The target was single-strand selective monofunctional uracil DNA glycosylase, a repair enzyme that removes uracil from DNA.

Target sequence: MKAILEAAEILRDSTNDLTDALLKDCKQIDWVYNPLDYAWKPHKEWIERFSGNGAKMLLVGMNPGHGMGNTGVPFGCPEQVRDFLSITGHEVKQPNRIHPKRTVYGLECPKPEVSGRRIWSSLAEHFATPEEVSKVLYIVNHCPLWMFNEAGQNITPDKLTGNASRELKRLCDQHLQTVVSAMGIERVIGVGRYAQKQAAALFDDIEVDWVPHPSPASPFANRNGGADWRAAFKQKLGI

Starting minibinder, 71 residues: DEFRESLRDKGFSEENIELYESLLERAMNNTPFAELEQIIQERLPDDQASMVRLLLEDYFDDPEARRLYSQ

Modelled complex:
Amino acid sequence: MKAILEAAEILRDSTNDLTDALLKDCKQIDWVYNPLDYAWKPHKEWIERFSGNGAKMLLVGMNPGHGMGNTGVPFGCPEQVRDFLSITGHEVKQPNRIHPKRTVYGLECPKPEVSGRRIWSSLAEHFATPEEVSKVLYIVNHCPLWMFNEAGQNITPDKLTGNASRELKRLCDQHLQTVVSAMGIERVIGVGRYAQKQAAALFDDIEVDWVPHPSPASPFANRNGGADWRAAFKQKLGI
Amino acid sequence: DEFRESLRDKGFSEENIELYESLLERAMNNTPFAELEQIIQERLPDDQASMVRLLLEDYFDDPEARRLYSQ
């Protein structure tokens, strides 16, 4: 738990320090949000409540969408963060520079985030409490940054090139290695192939597997109203 | 349907939704992923191209993903 908190603080601070270099080196991005910074309080509660309960499986996402972007919680659909995780009452700040289409609404954000809802509702079908989930599974993103082009459209880390992008990857890899070591993770599951490939490049001693990404923009995740994705996800977890 | 509506919500034009549907059909007919990736890069805006590439890679660059979804 203490090691996980310290690793997150290092990642928060080092990626904050890298922001100007990313904006200079990577022509695709015009805004960089860091939910570890402006949503630190709910993220800290997430770590403190859930990282120390003996999880041996780690679910790894690529980087934040608007769920974590608003709540600071990995795959943190605002509804699930409030109602299942019971993370409430924290101030979520604004990034220093805000795109007009990407206002941060915090823990009270009314907009659902479908990928996070699919993950958390599937877990809630099997586990009665989030504490029971945390005895089995912990969740991180490989990259903590939520990035946008001039139009406010999401830019994912795989699009980035240059020296700042390589340093970002090094910091993200170092954080993931620290989490896996400190928690004694025995199995990593990437959400989508990109996350799986990042983890597989780092670990040769542990099982690295993956599930299809739950995004509603994937026709495979939408089969049978999402039921096929849910079944595949549960099967991968052994639940 | 939910697929098309999700893409409209993400700013895809009807032309680019049809392109994505065409790419899915080609992938199911065993077009090599590298060829699909080139079309994606040439025809879609950068943000849409990144998303489509990642989602197609989940299912068509990996024989295990194909088995999972062919059931």
């Amino acid at each position: 738990m203490k090691a996980i908190l310290e690793a997150a603080e290092i990642l928060r601070d080092s990626t904050n320090d890298l922001t100007d270099a990313l904006l200079k080196d990577c022509k695709q991005i015009d805004w960089v949000y860091n939910p570890l910074d402006y949503a630190w309080k709910p993220h800290k509660e997430w770590i403190e409540r859930f990282s120390g309960n003996g999880a041996k499986m780690l679910l790894v996402g690529m980087n934040p969408g608007h769920g974590m972007g608003n709540t600071g919680v990995p795959f943190g659909c605002p509804e699930q963060v409030r109602d299942f995780l019971s993370i409430t009452g924290h101030e979520v700040k604004q990034p220093n520079r805000i795109h007009p289409k990407r206002t941060v609404y915090g823990l009270e954000c009314p907009k659902p985030e479908v990928s996070g809802r699919r993950i958390w509702s599937s877990l809630a079908e099997h586990f009665a409490t989030p504490e029971e989930v945390s005895k089995v599974l912990y969740i991180v993103n490989h990259c903590p940054l939520w990035m946008f082009n001039e139009a406010g459209q999401n830019i994912t880390p795989d699009k980035l090139t240059g020296n700042a992008s390589r340093e970002l990857k090094r910091l993200c890899d170092q954080h993931l290695q620290t989490v896996v070591s400190a928690m004694g993770i025995e199995r990593v599951i990437g959400v989508g192939r990109y996350a799986q490939k990042q983890a597989a490049a780092l670990f040769d001693d542990i099982e690295v597997d993956w599930v299809p990404h739950p995004s509603p923009a994937s026709p495979f995740a939408n089969r049978n109203g999402g039921a096929d994705w849910r079944a595949a996800f549960k099967q991968k977890l052994g639940i | 349907d939910e697929f098309r509506e999700s893409l409209r919500d993400k700013g895809f034009s009807e032309e680019n939704i049809e392109l994505y549907e065409s790419l899915l059909e080609r992938a199911m007919n065993n077009t090599p992923f590298a060829e699909l990736e080139q079309i994606i890069q040439e025809r879609l805006p950068d943000d849409q191209a990144s998303m489509v590439r990642l989602l197609l890679e989940d299912y068509f660059d990996d024989p295990e993903a194909r088995r999972l979804y062919s059931q």

The site centred on the target loop from Pro212 to Arg223, flanked by Met62, Asp158, Tyr194 and Trp210. All structures and binding outcomes here were computed, not measured. Changes were made to the binder, each on the best design so far, called the template.

## Variant 1

Phe3 to Leu came with Ser50 to Glu. In helix 1, Phe3 had rested on target Ala217 and Pro219; in helix 4, Ser50 had hydrogen-bonded to target Thr156. By the model's account, the pair likely diminished binding. No reliable pose emerged, leaving the cause unclear.

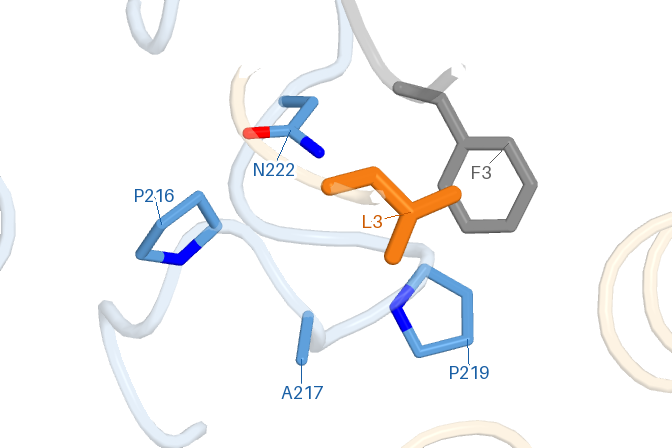
Phe3 to Leu near target Ala217 and Pro219, with the old side chain gray, the new orange and target residues blue. Here and below, any dashes link polar atoms that lie close in one sampled model; the text follows the consensus of the predictions, so the two can differ.

## Variant 2

Helix 4 received Leu54 to Ser and Glu57 to Trp. Leu54 had touched target Met62, Asp158 and Tyr194, while Glu57 had paired with target Lys197. The complex was predicted to form less readily. Its pose was uncertain; losing hydrophobic packing, the salt bridge or both might have been responsible.

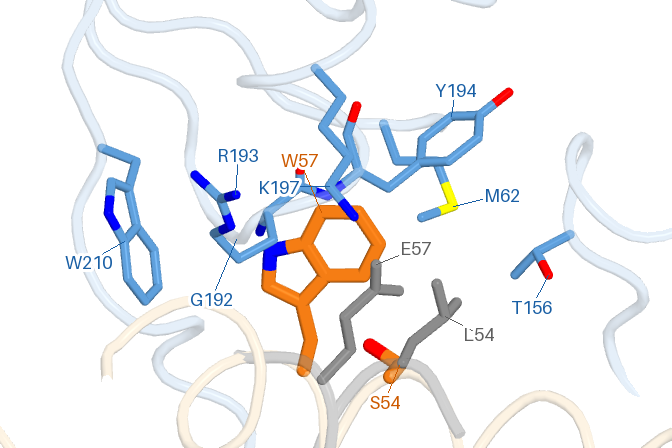
Leu54 to Ser and Glu57 to Trp, overlaid on the earlier pose near target Met62, Tyr194 and Lys197.

## Variant 3

Asp47 to Pro accompanied Leu54 to Gln. Asp47, in helix 4, had touched target Gln153, and Leu54 the Met62 and Tyr194 patch. The prediction was looser binding, without a dependable pose. Proline may have disturbed the helix, or polar glutamine suited the patch poorly.

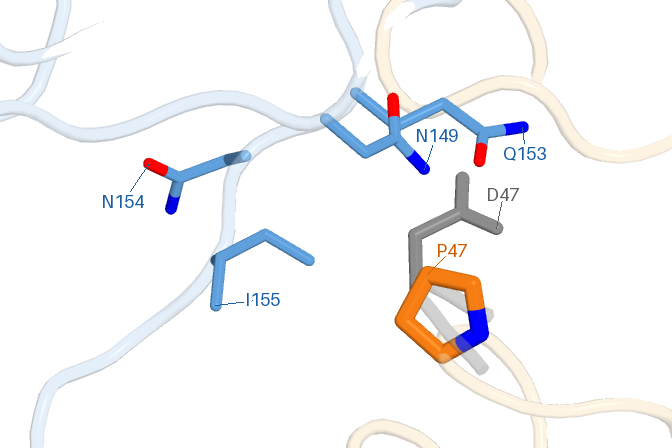
Asp47 to Pro near target Gln153 and Asn154.

## Variant 4

Asp47 to Tyr was paired with Tyr69 to Lys. Asp47 had met target Gln153; Tyr69, in helix 5, had contacted target Phe220 and Arg223. This variant was expected to bind about as tightly as the template, which was retained. Tyr47 hydrogen-bonded to Gln153, while Lys69 found no lasting partner, so gain and loss may have cancelled.

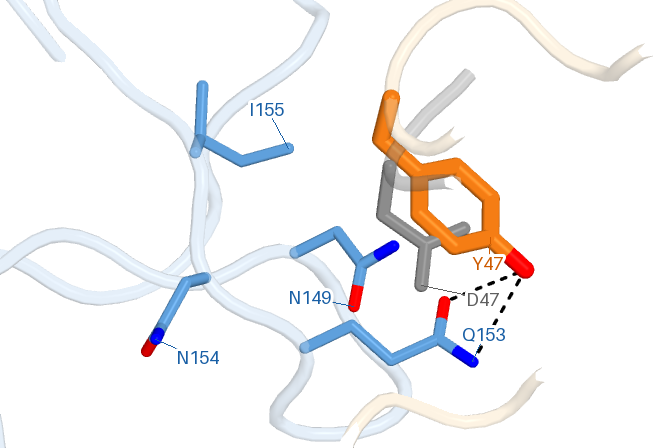
Asp47 to Tyr near target Gln153 and Asn154.

## Variant 5

The changes were Phe3 to Ala and Tyr69 to Phe. Phe3 had covered target Ala217 and Pro219, and Tyr69 had hydrogen-bonded to the backbone of target Phe220. Together they made the modelled binding worse. Without a trustworthy pose, the missing ring and the missing hydroxyl both remained suspects.

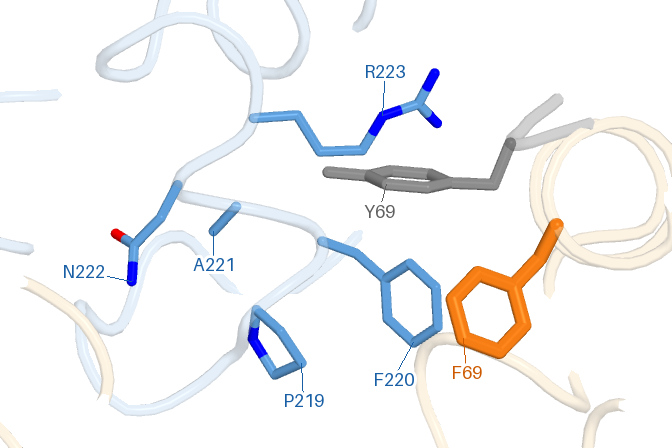
Tyr69 to Phe, overlaid on the earlier pose near target Phe220 and Arg223.

## Variant 6

Leu24 to Thr came with Asp62 to Ser. Leu24, in helix 2, had touched target Pro219; Asp62, in a loop, had hydrogen-bonded to target Trp210. Binding was computed to be stronger, and this became the template. Both smaller residues kept their partners, though the hydrogen bond disappeared. These contacts did not explain the gain.

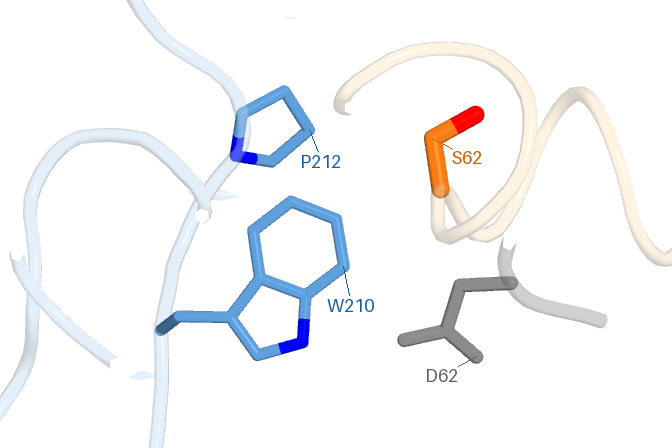
Asp62 to Ser near target Trp210 and Pro212, with the old binder overlaid on the new pose.

## Variant 7

Ser6, a helix 1 residue against target Pro216, was changed to Thr. According to the model, this likely had no effect on binding, and the template stayed. Thr6 also reached target Ala217, but binder Glu2 lost its salt bridge with target Arg118, perhaps offsetting the added packing.

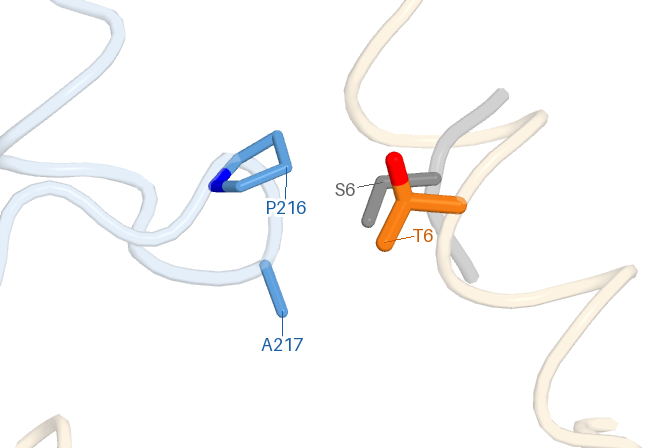
Ser6 to Thr near target Pro216 and Ala217.

## Variant 8

Helix 4 received Leu54 to Phe and Tyr59 to Leu. Leu54 had touched target Met62, while Tyr59 only grazed target Pro219 and Phe220. The complex was predicted to form more readily, and both changes were kept. Phe54 spanned target Met62, Asp158 and Tyr194; Leu59 brushed Phe220. The ring plausibly filled its patch better, although neither change was tested alone.

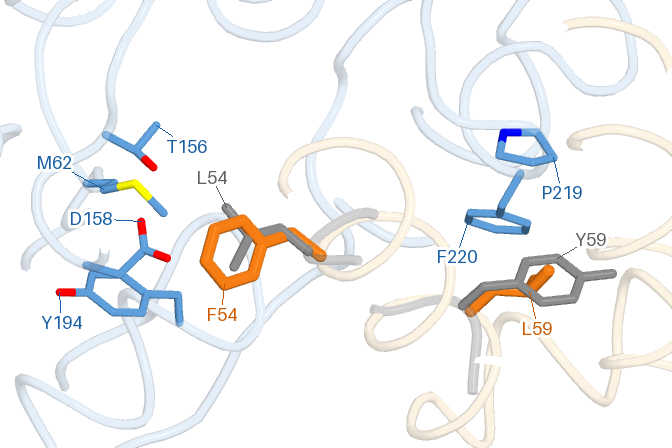
Leu54 to Phe and Tyr59 to Leu near target Met62, Tyr194 and Phe220.

## Variant 9

Phe54, seated against target Met62, Asp158 and Tyr194, was changed to Arg. Looser binding was predicted. The binder adopted another pose, where Arg54 had no consistent contact. Together with the Ser and Gln variants, this suggested that the patch preferred a hydrophobic side chain, despite the nearby acid.

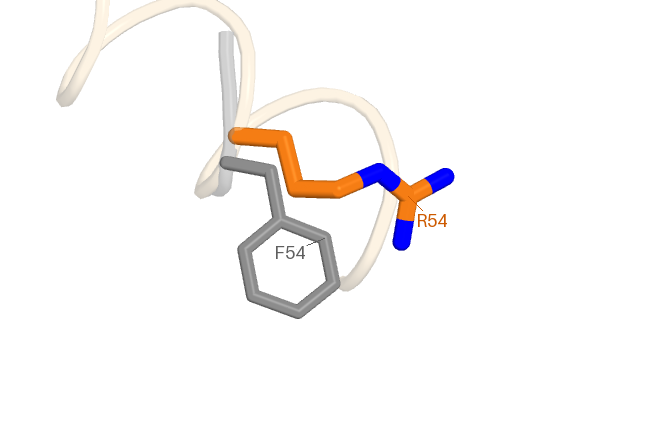
Phe54 to Arg, with the old binder overlaid on the new pose and no target residue close enough to draw.

## Variant 10

Ser6 to Gly accompanied Leu68 to Phe. Ser6 had touched target Pro216; Leu68, in helix 5, had contacted target Phe220 and Arg223. The variant was expected to bind less tightly than the template. Phe68 additionally reached target Asp228, but Gly6 lost contact. Glycine's missing side chain and helix flexibility may have outweighed the extra packing.

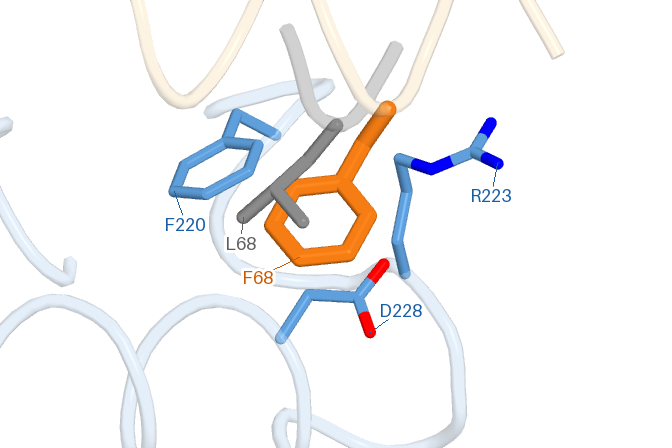
Leu68 to Phe near target Phe220, Arg223 and Asp228.

## Variant 11

Ser6 to Thr was combined with Leu55 to Asn. Ser6 had touched target Pro216; Leu55, in helix 4, had lain against target His213, Ser215, Ala217 and Ser218. The pair made the modelled binding far better and was carried forward.

Thr6 added contact with Ala217, and Asn55 hydrogen-bonded to that residue's backbone. Binder Arg53 also gained a salt bridge with target Asp158. Thr6 alone had been neutral on an earlier template, hinting that Asn55 helped by satisfying a polar backbone group, as leucine could not. Asn55 was never tested alone, however.

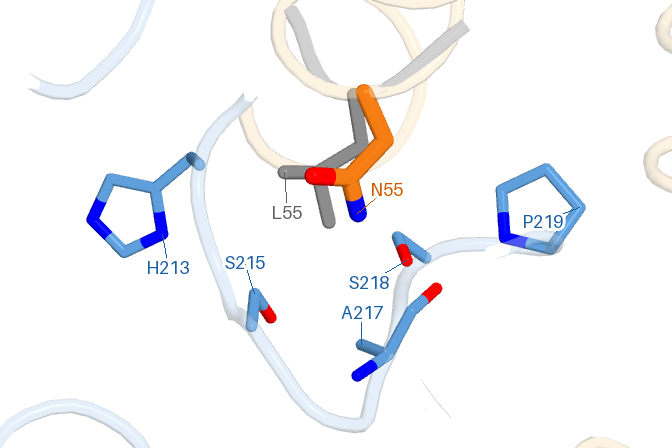
Leu55 to Asn near target His213, Ser215, Ala217 and Ser218.

## Variant 12

Tyr69, which touched target Pro219 and formed a backbone hydrogen bond with target Arg223, was changed to Ala. Binding was computed to be far weaker. Ala69 merely grazed Arg223, and binder Asp58 lost contact with target Pro212 and Phe220. Since Lys had been tolerated alongside Tyr47, side-chain size may have mattered more than the ring itself.

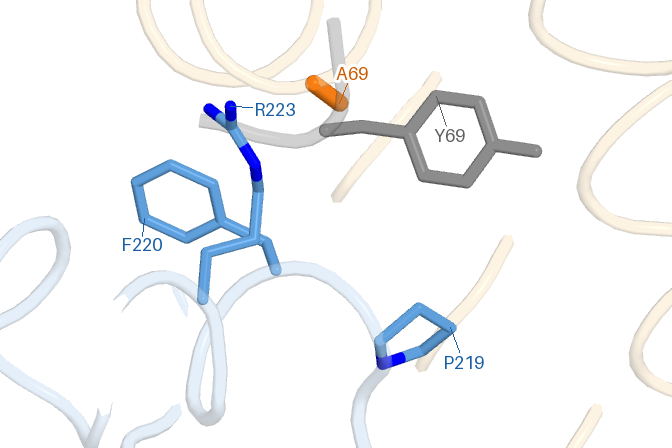
Tyr69 to Ala near target Pro219, Phe220 and Arg223.

## Variant 13

Phe3, lying across target Ala217, Ser218 and Pro219, was changed to Val. The model indicated that this likely diminished binding greatly. No reliable pose was found. Like Leu and Ala earlier, Val probably covered too little of the loop.

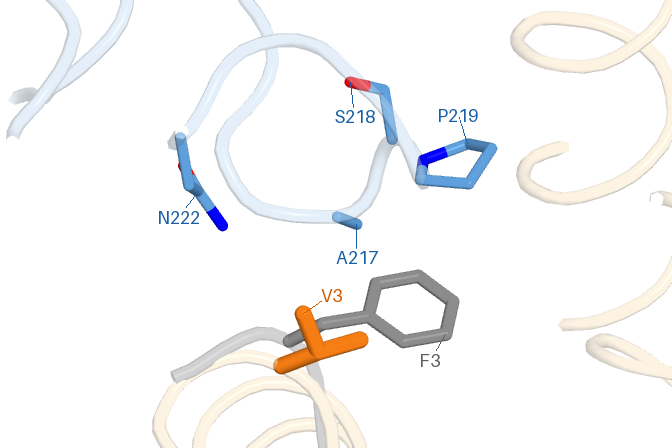
Phe3 to Val, overlaid on the earlier pose near target Ala217, Ser218 and Pro219.

## Variant 14

Glu2, in helix 1 against target Asn222, was changed to Leu. The complex was predicted to form more readily, making this the template. Leu2 kept Asn222 and added target Pro216, whose nonpolar ring presumably suited leucine better than a carboxylate. Binder Ser50 also gained a hydrogen bond to target Asp158.

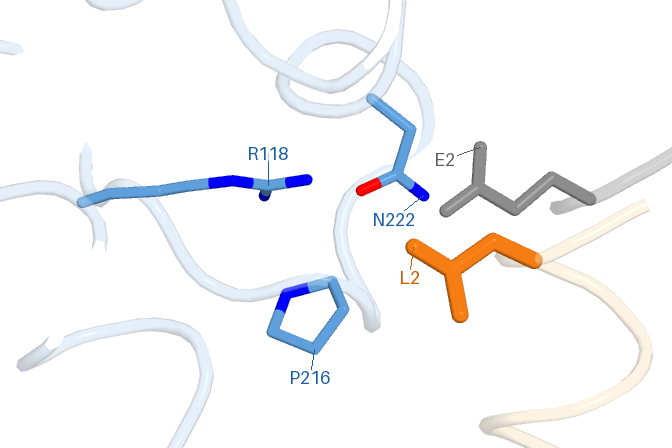
Glu2 to Leu near target Arg118, Pro216 and Asn222.

## Variant 15

Leu56 to Glu came with Gln71 to Met. Leu56, in helix 4, had only brushed target Pro219; the terminal Gln71 had contacted target Arg223. The prediction was far looser binding, with no dependable pose. A charge at position 56 might have disturbed the binder's own packing, but the changes were not separated.

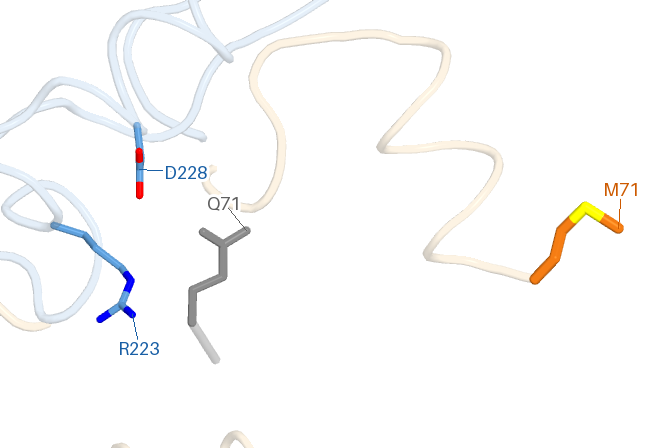
Gln71 to Met, overlaid on the earlier pose near target Arg223 and Asp228.

## Variant 16

Phe3 to Val was tried on the Leu2 template, where Phe3 still covered target Ala217, Ser218 and Pro219. The variant was expected to bind less tightly. Val3 touched target Pro219 and Asn222, while binder Tyr20 and Thr24 both lost Pro219. The ring thus seemed to support neighbouring contacts too.

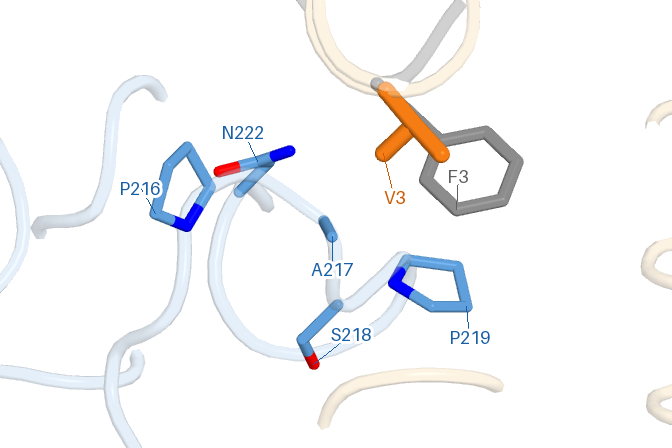
Phe3 to Val near target Ala217, Pro219 and Asn222.

## Variant 17

Asp61 to Leu accompanied Glu64 to Asp. Asp61, in helix 4, had formed a salt bridge with target Arg193, and Glu64, in helix 5, another with target Lys236. Modelled binding was about the same, and the template stayed. Leu61 lay against target Arg193 and Trp210, and Asp64 against Pro212. Both bridges seemed dispensable, or were replaced by packing.

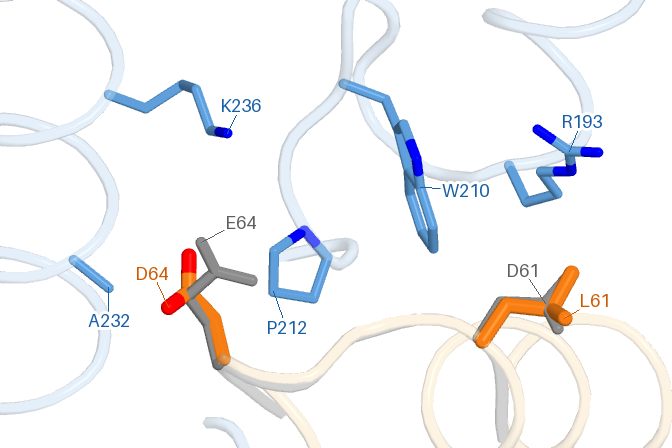
Asp61 to Leu and Glu64 to Asp near target Arg193, Trp210, Pro212 and Lys236.

## The final design

The best design was variant 14, carrying Leu2, Thr6, Thr24, Phe54, Asn55, Leu59 and Ser62. It was predicted to bind far better than the start, with a confidently modelled interface.

Final sequence: DLFRETLRDKGFSEENIELYESLTERAMNNTPFAELEQIIQERLPDDQASMVRFNLEDLFDSPEARRLYSQ

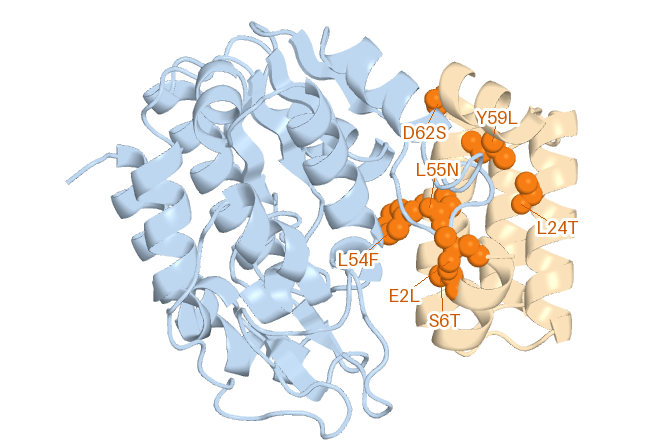
The final complex, with the target pale blue, the binder pale orange and side chains differing from the start as orange spheres.

## What the target wanted

The predictions favored nonpolar cover for the target loop from Pro216 to Pro219: Leu at binder position 2, Phe at 3 and a large residue such as Tyr at 69. They also favored a hydrophobic residue at 54, best seen with Phe, against target Met62 and Tyr194, and probably Asn at 55, hydrogen-bonding to the target's Ala217 backbone. Binder Tyr20 and Asp58 also bonded to the target backbone, but were never varied.

The predictions argued against shrinking position 3, Ala at 69, and polar or charged residues at 54. Gly6, Pro47 and Glu56 were suspect, though each appeared only in a pair. The salt bridges at binder positions 61 and 64 looked replaceable.